Student: The target is a protein-tyrosine-phosphatase from a Planctomycetota bacterium.

Target sequence: MSGRKRIVFICSGNICRSPMAEAMLSASIEKQGLDLEASSAGTLGIEDHAADPDAIKAVGEEGIDLRNHRSRGVSRDILEDAFAVIVMAPVHEEDLGTRYPDTRDSIVRLWEYCPAGREAGEIEDPLGRGSDEFRRIRDVIRDALDHWLPNIGSS

Starting minibinder: QYDKEEYVKVRFEDEGKDLILYIPKDFFFEFLKKGEVSEEEVEKEAKLIGISPKLLKRFLKYIKRFQ

Here is the predicted structure of the unmutated complex.
Amino acid sequence: MSGRKRIVFICSGNICRSPMAEAMLSASIEKQGLDLEASSAGTLGIEDHAADPDAIKAVGEEGIDLRNHRSRGVSRDILEDAFAVIVMAPVHEEDLGTRYPDTRDSIVRLWEYCPAGREAGEIEDPLGRGSDEFRRIRDVIRDALDHWLPNIGSS
Amino acid sequence: QYDKEEYVKVRFEDEGKDLILYIPKDFFFEFLKKGEVSEEEVEKEAKLIGISPKLLKRFLKYIKRFQ
Repeated sequence: MSGRKRIVFICSGNICRSPMAEAMLSASIEKQGLDLEASSAGTLGIEDHAADPDAIKAVGEEGIDLRNHRSRGVSRDILEDAFAVIVMAPVHEEDLGTRYPDTRDSIVRLWEYCPAGREAGEIEDPLGRGSDEFRRIRDVIRDALDHWLPNIGSS
Repeated sequence: QYDKEEYVKVRFEDEGKDLILYIPKDFFFEFLKKGEVSEEEVEKEAKLIGISPKLLKRFLKYIKRFQ
């Protein structure tokens, strides 16, 4: 258990995108028996807030329970020793690079791992845009994770 | 200590120090969606939560940086 590779998803609020990404990767880790650990945080510093109801609903439709998620702000402790720091948008990369320059070598741009993300230049923020948009972003995140996860095995 | 139904806890950096604010939930998330707020709203909300309007303005500017 100790020494597992830690994967940290970062978005702005830690209430929409990064909680869904963390939960989806955690489900894959459990199903496949991977030696990884998923976690998440947000650049805005929102603390102890539940995931968005539409995020809970979107991953819940795939059998993933996000109801116990509580948001947290990014910190040095969260980022220290992370194997990968997975960001959802250029603004997250810019903020982390400024506040925590040592993390630059560990940053992964999730949107580069799928066609929709590459076209948009980010994993778009679904906040306030309704259940269909949360489902779309869930599917974009899953597509990106499916393409990214094999690469960390160093084929 | 605070009503999670009505407030959100936010940690932000102000002048090199980490501060914690408890902001009315509806006000905060409307700001995240709209990206702006009137001076009248800032004065009202700052009074409600017991901080200066100047501090609340710095907080909102900080939050907008990550939009």

Every structure and change in binding described here is predicted, not measured.

The first candidate is L32K, at a binder leucine resting against the target's Leu44 and Leu127. Is predicted binding worse or better?

Tutor: Worse, so the starting design remains the parent, the best design so far. Lys32 keeps the contact with Leu44 but loses Leu127, probably because a charged side chain suits these leucines poorly. New contacts from binder Tyr62 to target Thr43, Leu44 and Asp95 do not compensate.

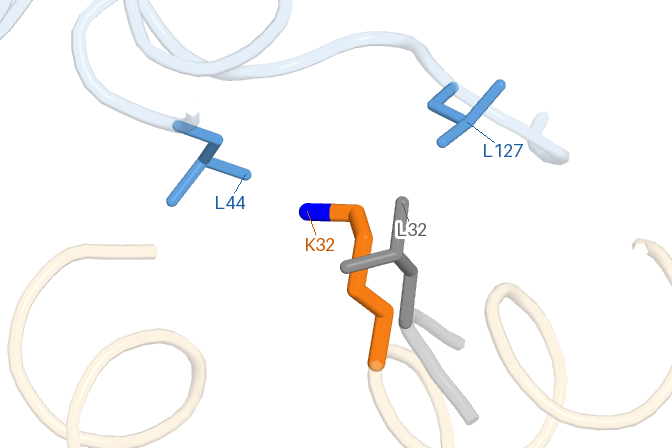
L32K beside target Leu44 and Leu127, with the old side chain gray, the new one orange and target residues blue. The close-ups each come from a single predicted structure, whose polar contacts are dashed; the text counts only contacts that most of the models share.

Student: Binder Lys25 grazes target His49. In which direction, if any, does K25R move predicted binding?

Tutor: It hardly moves, and the parent stays. Arg25 lies against His49 and hydrogen-bonds to it, but the cost of immobilizing a flexible side chain may offset that gain.

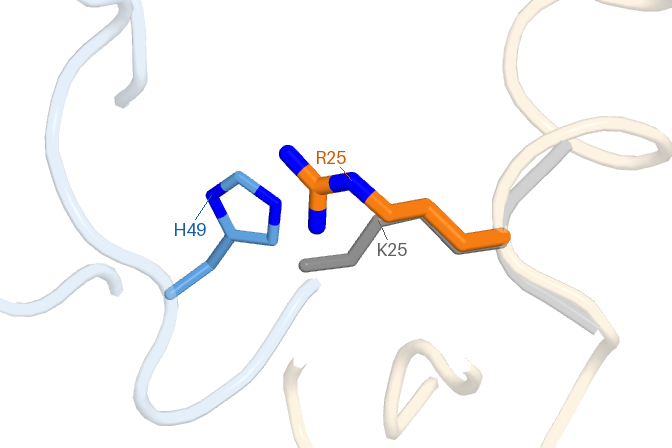
K25R beside target His49.

Student: Binder Phe29 sits against target Ile15 and His49. Does F29L reduce the modelled hold?

Tutor: Yes, greatly, and the edit is dropped. No reliable bound arrangement emerges, so there are no new contacts to interpret. Leucine may lack the broad, flat surface needed to cover both residues.

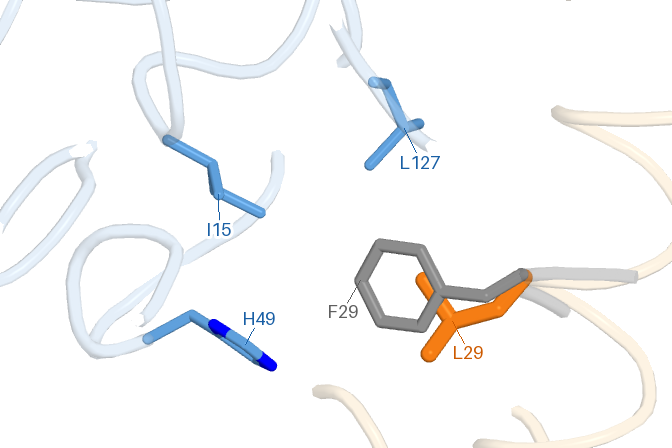
F29L with target Ile15, His49 and Leu127.

Student: Val10, on the binder's first strand, lightly brushes target Leu44, Gly45 and Ile46. Does V10Y improve the predicted fit?

Tutor: No, computed binding worsens sharply, so valine stays. The binder cannot be placed with confidence. Tyrosine's ring is plausibly too large for the space between the strand and this target loop.

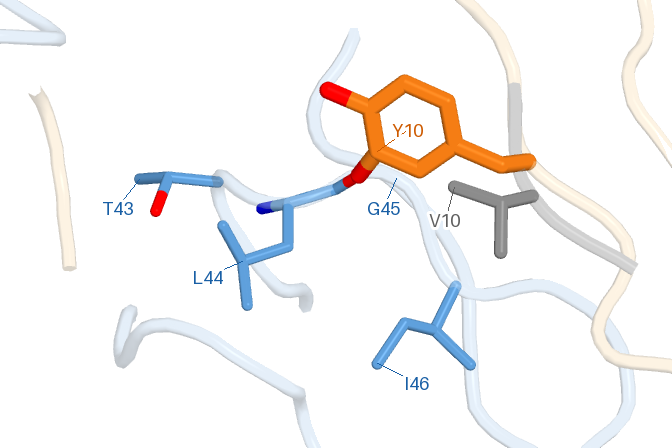
V10Y with target Thr43, Leu44, Gly45 and Ile46.

Student: Lys44, on the binder's second helix, has no lasting target contact. Is K44E a predicted downgrade?

Tutor: No, essentially a lateral move, and it is not kept. Glutamate also stays clear of the target, which likely makes the charge reversal harmless. Binder Arg11 loses a hydrogen bond to the backbone of target Gly73, at no evident cost.

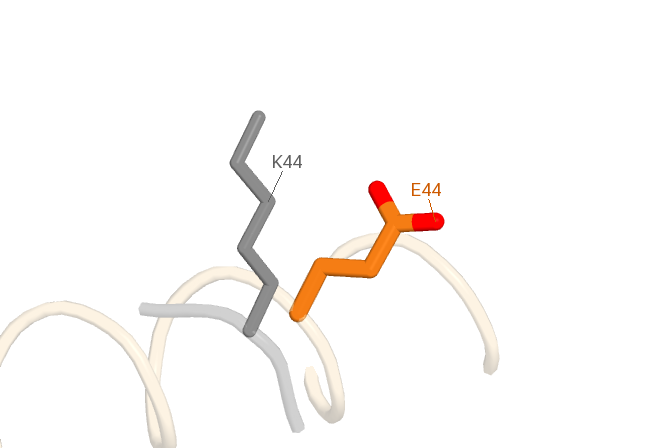
K44E, with no target residue near enough to draw.

Student: Tyr62, on the binder's third helix, skims target Thr43, Leu44 and Arg99. Is binding expected to be worse or better with Y62R?

Tutor: Better, and this candidate becomes the parent. Arg62 forms a salt bridge with target Asp95, which probably outweighs sitting near the positive Arg99. Elsewhere, binder Phe66 gains contact with target Val91, while binder Arg11 loses its hydrogen bond to the backbone of target Val74.

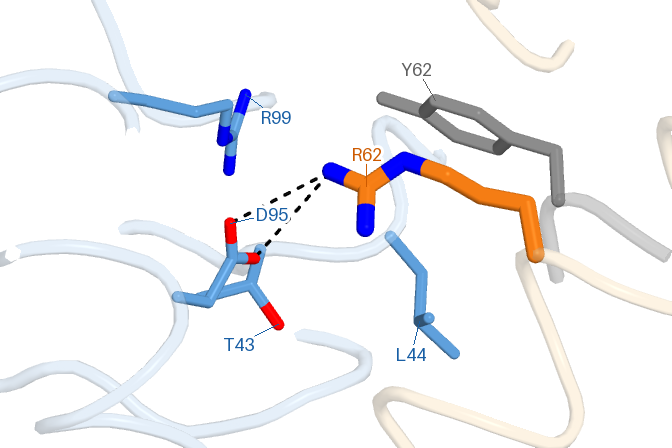
Y62R among target Thr43, Leu44, Asp95 and Arg99.

Student: Binder Arg11 pairs backbones with target Gly45 and lies along Glu47, forming a salt bridge. Which way does predicted binding go with R11F?

Tutor: Downward, so arginine stays. Phe11 preserves the backbone hydrogen bond and still touches Glu47, but a neutral ring cannot pair with its charge. The lost salt bridge is the likely cause.

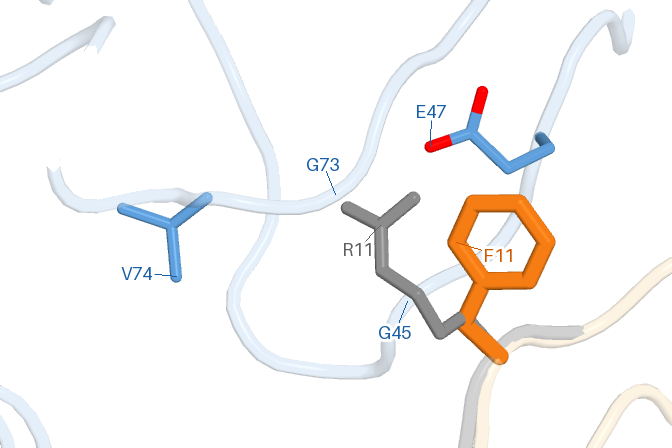
R11F with target Gly45, Glu47, Gly73 and Val74.

Student: Binder Phe66 contacts target Val91 and Asp95, and its backbone hydrogen-bonds to Ser12. Does F66V loosen the predicted hold?

Tutor: No, it is about the same, and the parent stands. Val66 keeps Ser12 and Asp95 and trades Val91 for target Leu44, which binder Leu32 also picks up. The ring appears dispensable.

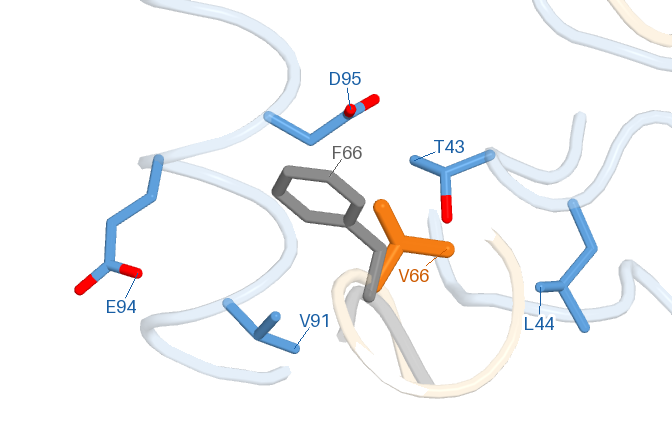
F66V with target Leu44, Val91, Glu94 and Asp95.

Student: Lys33, on the binder's first helix, touches target Gly128. Does K33I improve modelled complementarity?

Tutor: Yes, predicted binding improves, and K33I joins Y62R in the parent. Ile33 covers target Leu127 as well as Gly128, and binder Phe29 now reaches Leu127 too. A compact nonpolar side chain seems to complete a hydrophobic cluster around that leucine.

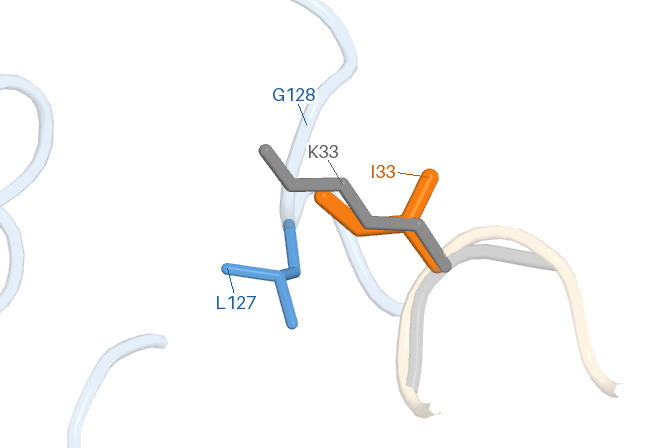
K33I beside target Leu127 and Gly128.

Student: Ile51, in a binder loop, makes no consistent target contact. Should I51V count as a predicted downgrade?

Tutor: No, a sideways step that is not adopted. Valine does not engage the target either, so the missing carbon probably matters little.

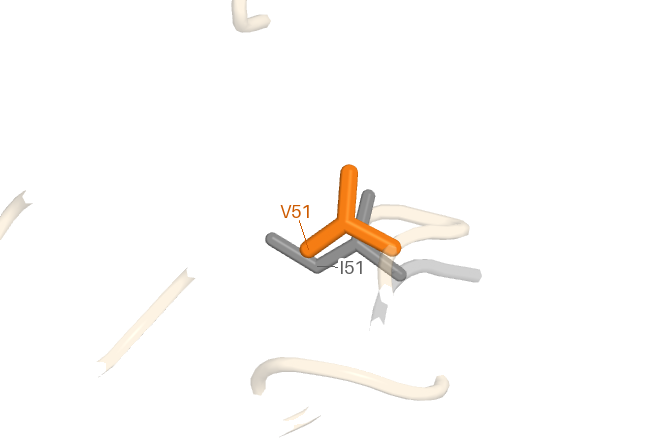
I51V, with no target residue within drawing range.

Student: Lys54, on the binder's third helix, also lacks a steady partner on the target. Is computed binding worse or better with K54A?

Tutor: Neither, so the parent is unchanged. Alanine finds no partner, and the lysine's charge appears unnecessary for binding.

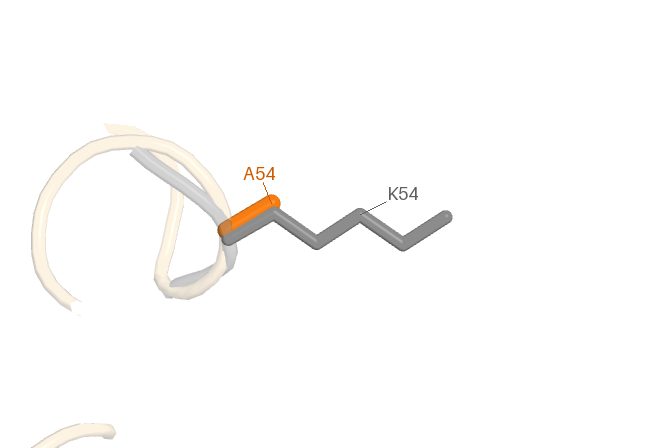
K54A, with no target residue close enough to show.

Student: Binder Val37 lies in a loop without persistent target contact. Does V37A shift predicted binding up or down?

Tutor: There is no real shift, and the edit is left behind. Ala37 remains off the interface, and the loop presumably tolerates the smaller side chain.

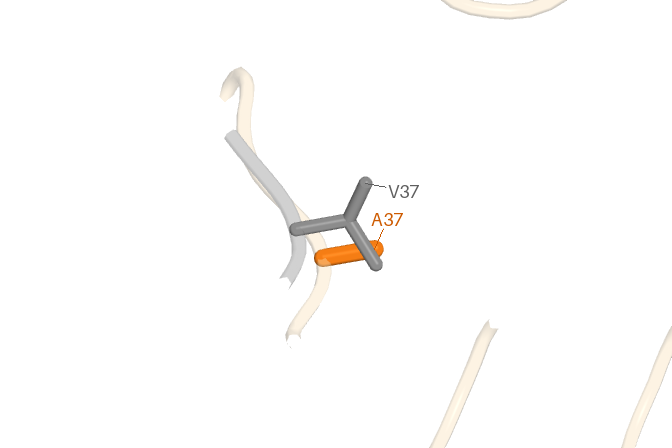
V37A, with no target residue nearby to draw.

Student: Binder Lys9 lies against target Glu47, and their backbones share a hydrogen bond. Does K9T reduce the expected hold?

Tutor: Yes, so lysine stays. Thr9 retains both contacts, while binder Phe29 loses touch with target Leu127. The local contacts do not explain the decline, though removing a positive charge near Glu47 may contribute.

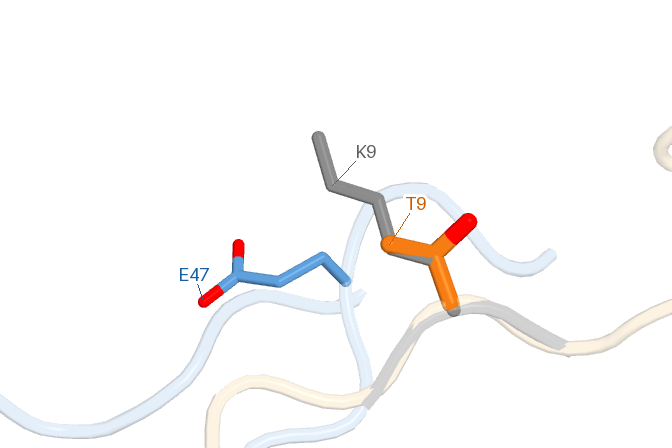
K9T beside target Glu47.

Student: Binder Phe66 now rests on target Val91, Glu94 and Asp95, with its backbone still bonded to Ser12. Does F66Q improve the predicted fit?

Tutor: No, modelled binding is essentially unchanged, and phenylalanine stays. Gln66 keeps the Ser12 bond, touches target Leu44 and hydrogen-bonds to Asp95, while binder Arg65 loses its salt bridge with Glu94. Gains and losses may cancel, as with valine.

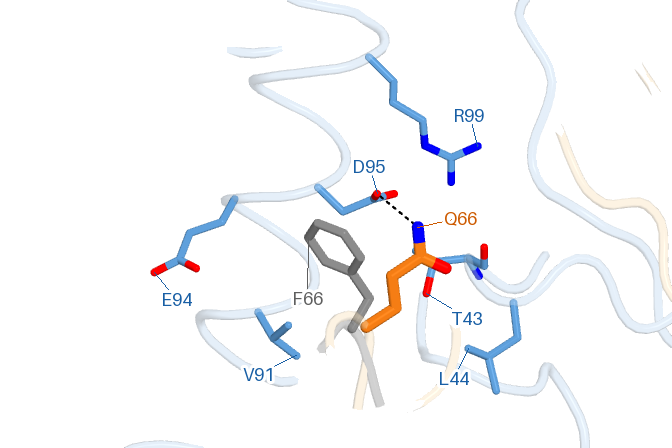
F66Q with target Leu44, Val91, Glu94 and Asp95.

Student: In this parent, binder Val10 sits against target Gly45. Is V10N expected to be a downgrade?

Tutor: No, it is roughly level and is not carried forward. Asn10 only brushes target Leu44, Gly45 and Ile46. Binder Arg11 gains packing against target Glu47, while binder Phe29 loses target Leu127. Asparagine may pass because it is close to valine in size.

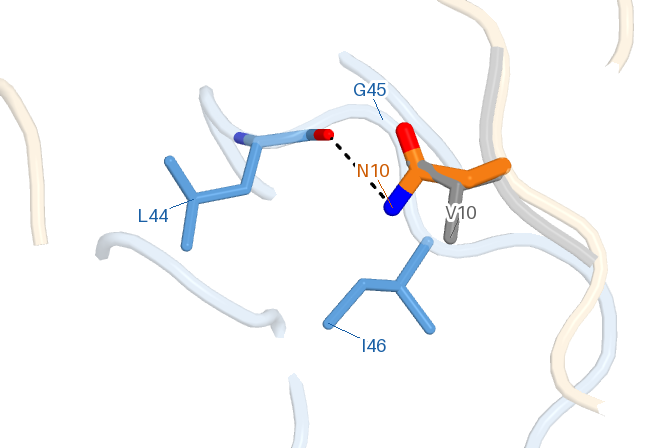
V10N beside target Leu44, Gly45 and Ile46.

Student: V10A replaces that same valine next to target Gly45. Is predicted binding worse or better?

Tutor: Worse, so the parent stands. Ala10 makes only faint contact with target Gly45 and Ile46. Taken with tyrosine and asparagine, this suggests a space that needs a medium-sized side chain and that alanine underfills.

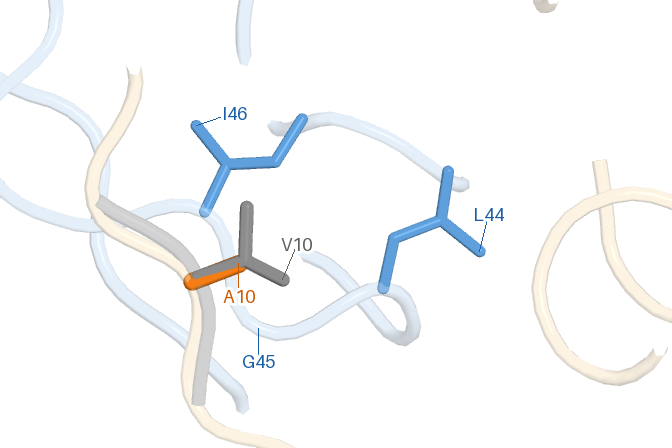
V10A beside target Leu44, Gly45 and Ile46.

Student: Binder Ile63 leans on target Leu44. What direction does computed binding take with I63A?

Tutor: No clear direction, and isoleucine stays. Ala63 scarcely reaches Leu44, but binder Leu32 gains contact with it, perhaps making up the difference.

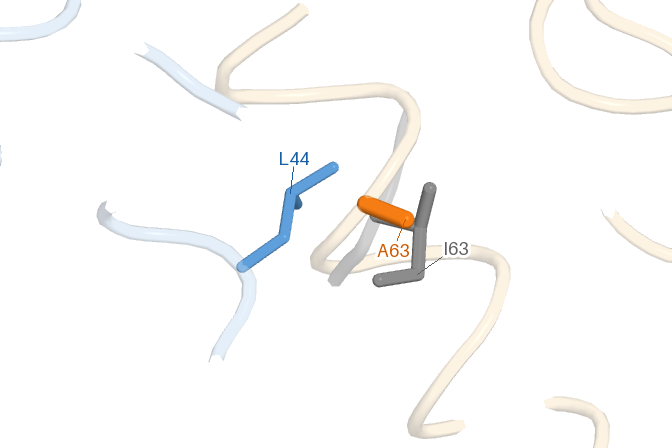
I63A beside target Leu44.

Student: Binder Phe28 presses against target Ile46. Does F28W weaken the modelled hold?

Tutor: Yes, severely, and the edit is discarded. Trp28 keeps Ile46 and adds target Leu44, so the contacts alone do not account for the loss. The larger ring may disturb how the first helix sits.

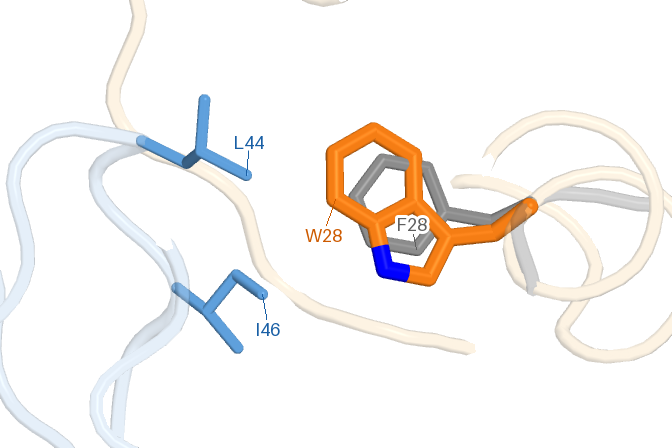
F28W with target Leu44 and Ile46.

Student: Binder Ile33 covers target Leu127 and Gly128. Does I33W improve predicted complementarity?

Tutor: No, computed binding is far worse, and isoleucine stays. Trp33 makes only glancing contact with either residue. Its rigid double ring probably cannot settle where isoleucine, or even a flexible lysine, can.

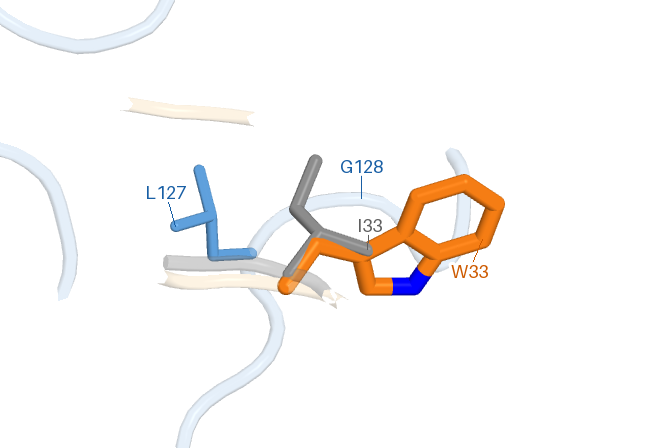
I33W beside target Leu127 and Gly128.

Student: Which design is best overall?

Tutor: The one carrying Y62R+K33I. It is predicted to bind far better than the starting design, and its interface is modelled with confidence.

Final sequence: QYDKEEYVKVRFEDEGKDLILYIPKDFFFEFLIKGEVSEEEVEKEAKLIGISPKLLKRFLKRIKRFQ

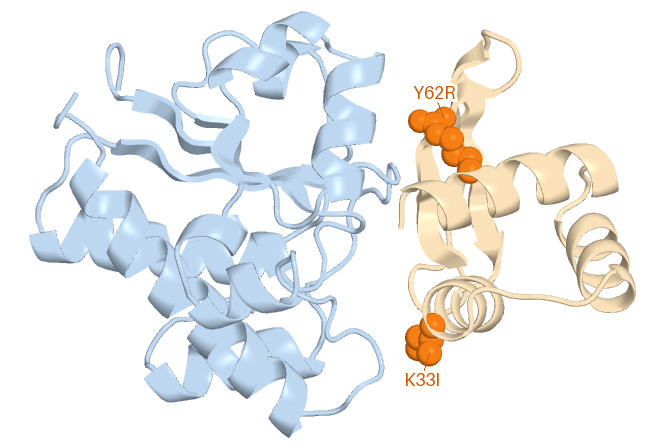
The whole final complex, with the target pale blue, the binder pale orange and the Y62R+K33I side chains as orange spheres.

Student: What does this target want from a binder?

Tutor: The predictions favor a binder strand that pairs its backbone with target Gly45 and Glu47. It does best with positive Lys9 and Arg11 near Glu47 and a medium-sized residue at position 10. Binder Lys4 and Val8 also meet target Asp48 and His49 respectively, though no candidate tests them.

On the binder's first helix, they favor closely sized hydrophobic residues: Phe28 against target Ile46, Phe29 across Ile15, His49 and Leu127, and Leu32 and Ile33 around Leu127. On the third helix, arginine is preferred to tyrosine at position 62, although its salt bridge with target Asp95 does not persist in the final model. Binder positions 63 and 66 are more forgiving, and the edits away from the interface change little.

The predictions argue against lysine at binder position 32, tryptophan at 28 or 33, leucine at 29, very large or very small residues at 10, and giving up the positive side chains at 9 or 11.